The site on this target, an anti-sigma factor antagonist from Pseudonocardia, is a largely nonpolar surface of helices and loops edged with charged and hydroxyl side chains. A binder has to cover the greasy part without stranding polar groups away from water. All structures and binding effects described here are computed, and none is measured.

Target sequence: MSTPPDLLRIESSIEGRSPCITLHGELDHRTAPVLEEHVRRALDTAHPHLVFDVRLLVFCDSAGLSVLIGAYRRATRHGGTVVLRGLHPSLQRVLRLTGVEALFTIHPTRESDEVLDALGGHGEPA

Starting nanobody sequence: QVQLQESGGGLVQAGGSLRLSCAASGSSFSNLFMGWYRQAPGKQREFVAISYKDFPFEAGSVKGRFTISRDNAKNTVYLQMNSLEPEDTAVYYCNVFKGITLYWGQGTQVTVSA

Here is the predicted structure of the unmutated complex.
């Protein structure tokens, strides 16, 4: 299987000292394996603190949620954390209903004016 | 469609143990999130534990006392509750998250007396 670019695009970068994984599109059973690989690569460093920028993540089902939970478990096993930044309110409600909201640090979509979502790490000052 | 039935609740003295069961009916459950929540009178529903495949996770508030497990052949998830305290008194609800839908059981009462 290959993931078509219009289903899920994943960009990895460094923000300060933390890996940042930016998601554009739909996270489900077809795209979850690609994200899982990006998470594995990010946690192969000594930086067990992950940021997921999810402003443009418009769909997440139980398969997608399993990858995020896996990321949480891997990060916290090494003493780290996982941040979900820009989470759409409807997805945040699903996280609350399933109990997994408590696993993550969640930053709302609107408070930071995240239209400058190209905060991909190097040279990110825009 | 998923239908859930909790059982195993009851009255127990502080320090005691209970094992809750949640039997699911409908289609196959091998790749479903199955979990437990509880709601004490006058309080918000609170996450207790979740199981997905071989990844159990219990909330910090029940750390070391509660253990979630599952038996996929019986389509059943369990919550082993040890060292119960009066503060654990609540209705315990089983849930399943499948696709984008969250299914709830009717709940089972757990009452822990001092």

Numbering runs sequentially along each chain, without an antibody scheme. The binder's F33, in CDR1, lies on target S62, L65, S66 and I69, while CDR2 reaches R73 and L103 and CDR3 covers the area around F59, S62 and L97. Binder framework residue Y37 hydrogen bonds to the target backbone from R96 to G99. Each mutant carries swaps in the binder and is compared with the template, the best design so far.

With G to A at position 99 in place, predicted binding is far weaker than for the template. This CDR3 glycine hydrogen bonds through its backbone to target S62, and the mutant has no reliable pose. Such a close approach may leave little room for a side chain.

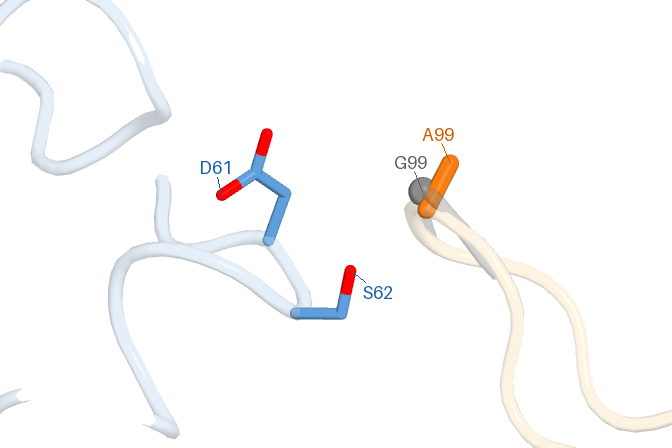
G to A at position 99 beside target D61 and S62, with the old side chain gray, the new one orange and target residues blue. Dashes in these pictures mark polar contacts in a single prediction; the discussion ignores those that don't recur across predictions.

The binder with D to E at position 54 and K to T at position 98 is predicted to underperform the template badly. Binder D54, in CDR2, only grazes target R73, as K98 in CDR3 does target S62. No dependable pose emerges, and these light contacts do not explain the loss or identify the swap responsible.

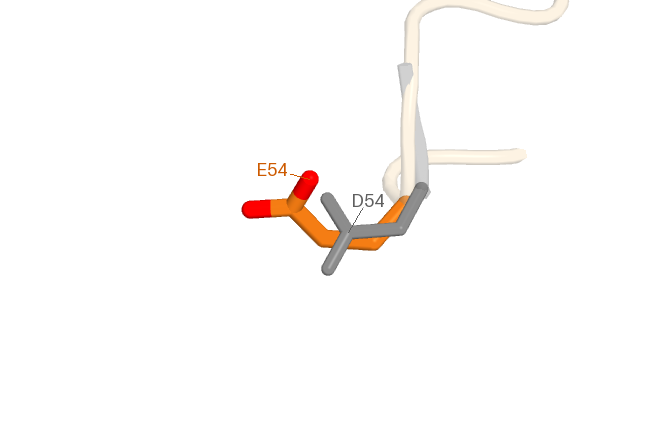
D to E at position 54, laid onto the earlier pose, with no target residue close enough to draw.

I to G at position 100: modelled binding deteriorates sharply versus the template. The CDR3 isoleucine rests on target F59 and D61, whereas the mutant cannot be placed with confidence. Glycine removes that packing and may also loosen the loop.

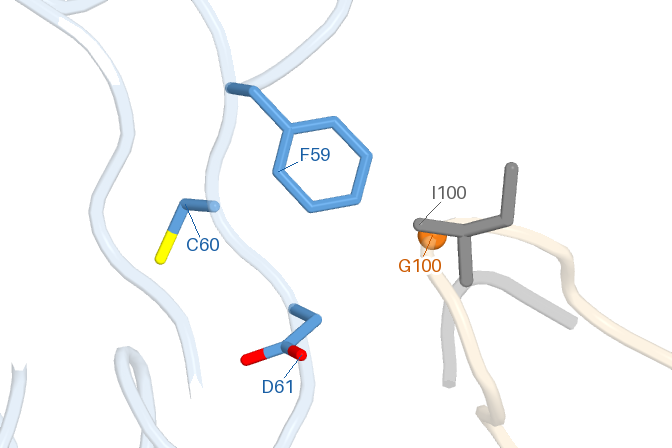
I to G at position 100, with target F59, C60 and D61.

Predicted binding after F to Y at position 97 is far worse than that of the template. This CDR3 ring sits among target D61, S62, L65, V94 and T98. The mutant's pose is uncertain, plausibly because the added hydroxyl finds neither room nor a partner there.

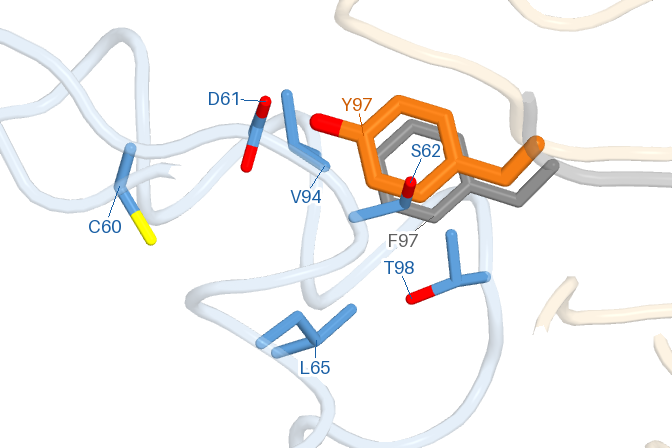
F to Y at position 97, with target C60, D61, S62, L65, V94 and T98.

Between the template and the mutant with F to L at position 57, the predictions favor neither. Leucine keeps this CDR2 position against target L103, and binder Y37 gains packing on target L97. An aromatic ring seems dispensable here, but the template stays unchanged.

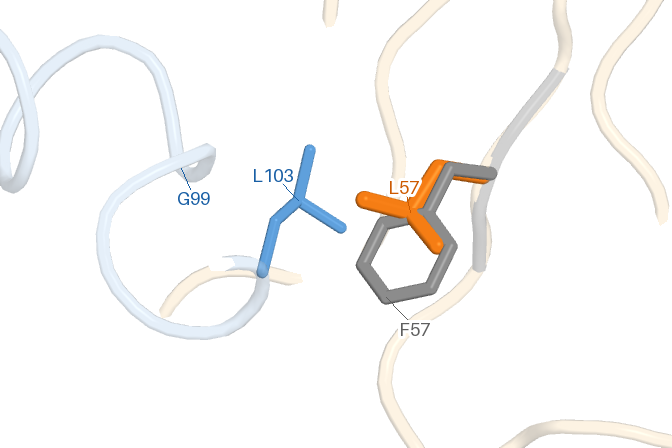
F to L at position 57 near target G99 and L103, with the old binder laid onto the new pose.

Computed binding with L to E at position 102 worsens greatly. The CDR3 leucine packs against target L97, and the mutant finds no convincing pose. A carboxylate probably costs too much to pull out of water onto this nonpolar patch.

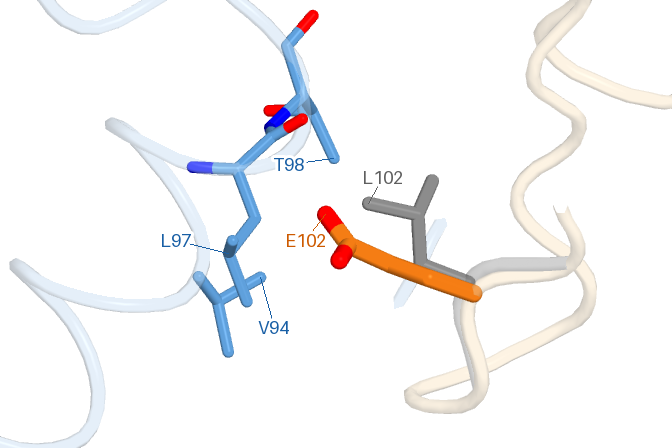
L to E at position 102, laid onto the earlier pose, with target V94, L97 and T98.

With G to R at position 99 in place, binding is expected to be weaker than for the template. The glycine's backbone bonds to target S62 give way to an unresolved pose. The loss is smaller than with alanine, so bulk alone is a poor explanation, and the backbone freedom of glycine may matter.

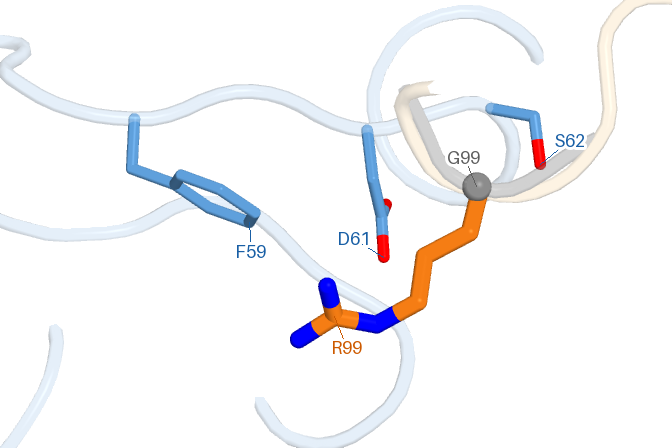
G to R at position 99, with target F59, D61 and S62.

The binder with L to F at position 102 is predicted to outbind the template. Leucine reaches only target L97, while phenylalanine covers T98 as well, and binder Y37 also settles against L97. The broader nonpolar face likely fills this patch better. This mutant becomes the template.

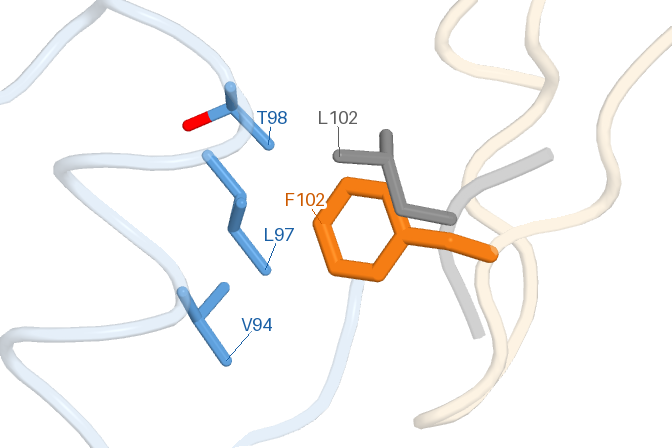
L to F at position 102, with target V94, L97 and T98.

K to R at position 98 with G to A at position 99: predicted binding falls far below the template's. Arginine brushes target S62 as lysine does, and alanine retains the backbone hydrogen bonds to it, so the contacts do not explain the drop. Alanine is the likelier cause, given its earlier effect alone.

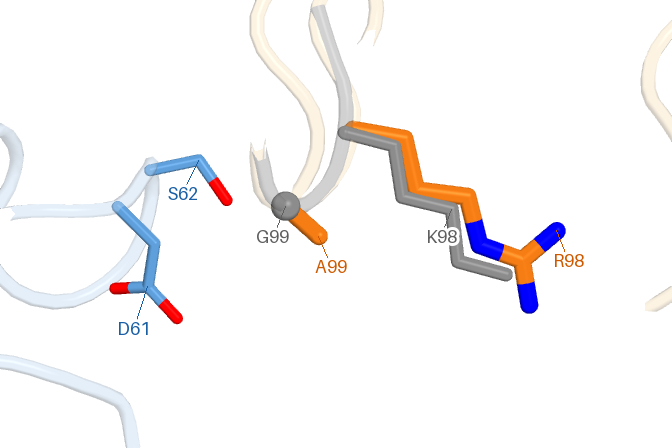
K to R at position 98 and G to A at position 99, with target D61 and S62.

Modelled binding after D to Q at position 54 is worse than that of the template. In the current template, binder D54 forms a salt bridge with target R73. Neutral glutamine makes no lasting contact, which suggests that the charge pairing contributes.

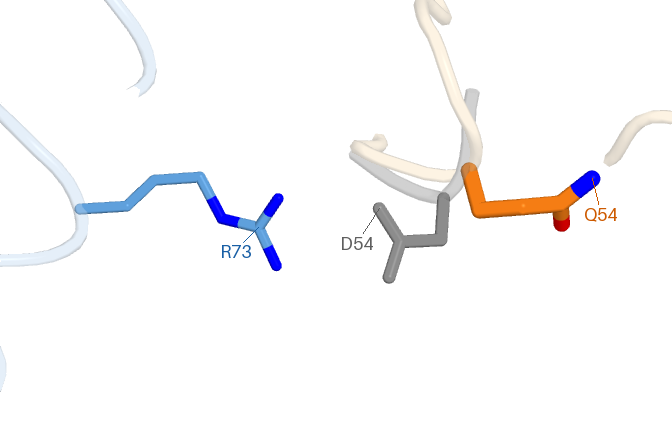
D to Q at position 54, with target R73.

Of the template and the mutant with D to F at position 54, the better predicted binder is the template. The salt bridge to target R73 disappears again. An aromatic ring can stack on arginine, but this one finds no steady partner.

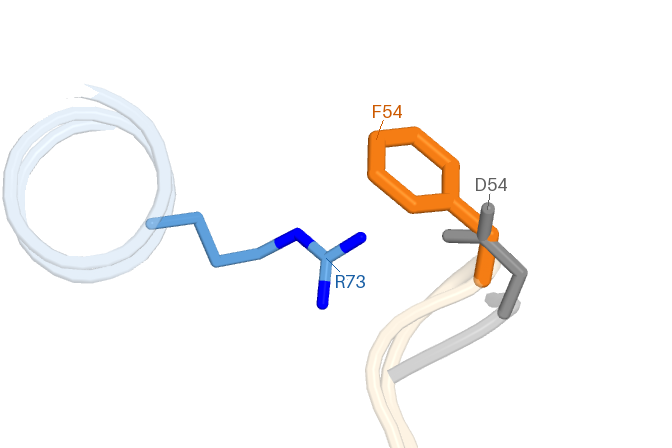
D to F at position 54, with target R73.

Expected binding with D to N at position 54 and F to Y at position 57 worsens. Asparagine trades the salt bridge for a hydrogen bond to target R73, tyrosine still packs on target L103, and binder Y52 gains a hydrogen bond to target S66. Loss of the charge fits the preceding results, although the two swaps cannot be separated.

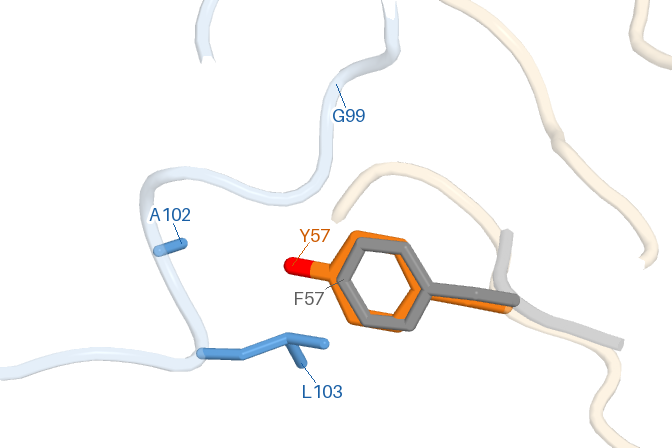
F to Y at position 57, with target G99, A102 and L103.

With I to D at position 100 in place, predicted binding is stronger than for the template. Aspartate still lies against target F59 but gives up the contact with target D61, so the contacts do not account for the gain. Together with the glycine result, this suggests that the position benefits from a side chain, which need not be nonpolar. The swap is carried forward.

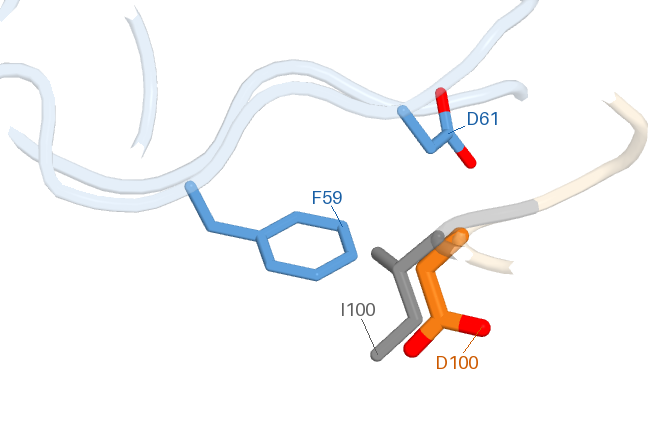
I to D at position 100, with target F59 and D61.

The binder with F to V at position 57 underperforms the template in the model. Valine loses target L103 and merely skims target G99. It appears too short to span a gap that leucine and phenylalanine both cross.

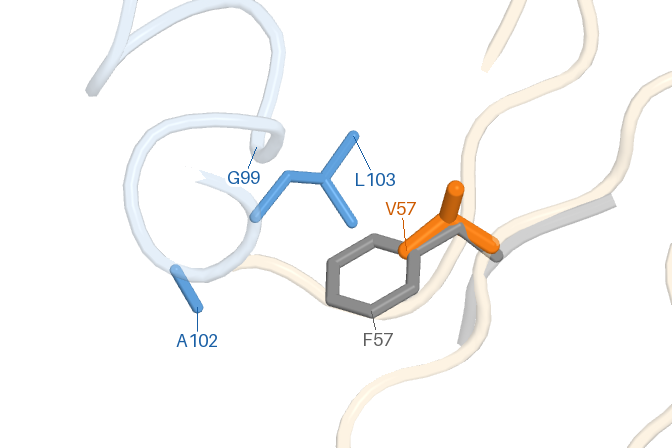
F to V at position 57, with target G99, A102 and L103.

F to Y at position 33: computed binding deteriorates steeply versus the template. The phenylalanine lies along the target helix at S62, L65, S66 and I69, and the mutant has no trustworthy pose. As at binder position 97, a closely packed ring seems unable to accommodate a hydroxyl.

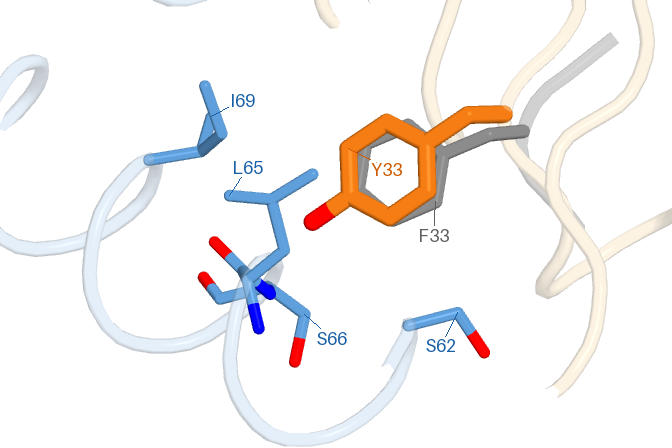
F to Y at position 33, with target S62, L65, S66 and I69.

Predicted binding after F to Y at position 33 and F to M at position 55 is far worse than that of the template. Binder F55, in CDR2, spreads across target I69, Y72, R73 and L103 in the template, and the mutant's placement is again unreliable. The tyrosine alone produces a large loss, so the effect of methionine remains unknown.

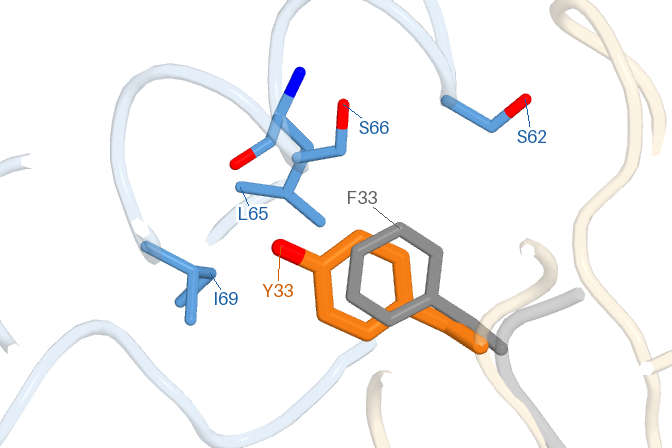
F to Y at position 33, laid onto the earlier pose, with target S62, L65, S66 and I69.

Of the template and the mutant with P to T at position 56 and K to Y at position 98, the better predicted binder is the mutant. Neither proline nor threonine at CDR2 position 56 makes steady target contact, and tyrosine touches target S62 as lightly as lysine does. Binder F102, however, gains packing on target R93. A shift in loop shape may be responsible, but neither swap can be credited alone. Both are kept.

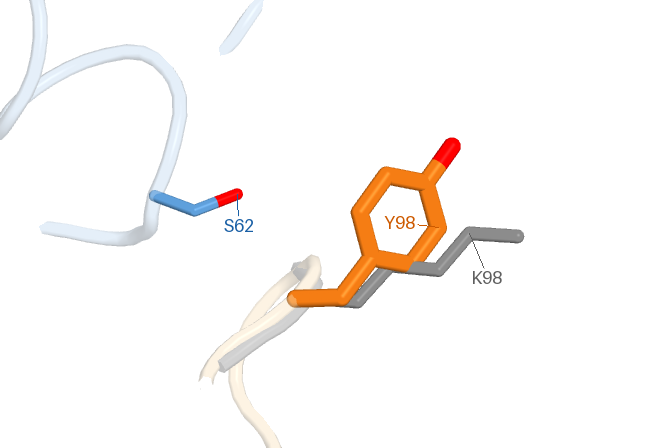
K to Y at position 98, with target S62.

The best design overall combines P to T at position 56, K to Y at position 98, I to D at position 100 and L to F at position 102. It has a confidently modelled interface and is predicted to bind far better than the starting nanobody.

Its sequence is: QVQLQESGGGLVQAGGSLRLSCAASGSSFSNLFMGWYRQAPGKQREFVAISYKDFTFEAGSVKGRFTISRDNAKNTVYLQMNSLEPEDTAVYYCNVFYGDTFYWGQGTQVTVSA

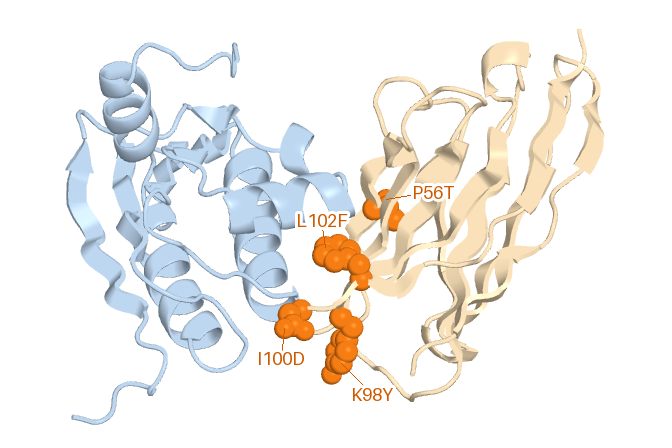
The final complex, with the target pale blue, the binder pale orange and side chains that differ from the start as orange spheres.

For this target, the predictions favor phenylalanine at binder positions 33 and 97, flanking target L65, and at position 102, over target R93, L97 and T98. They favor glycine at binder position 99 for backbone bonding to target S62, aspartate at 54 to pair with target R73, and a nonpolar side chain at 57 long enough to reach target L103. Aspartate is preferred at binder position 100, and T56 with Y98 is supported only as a pair. Binder Y37, F47, I50, Y52 and F55 complete the interface, though none is varied alone. The predictions disfavor a ring hydroxyl at binder position 33 or 97, alanine or arginine at 99, glycine at 100, glutamate at 102, valine at 57 and loss of the negative charge at 54.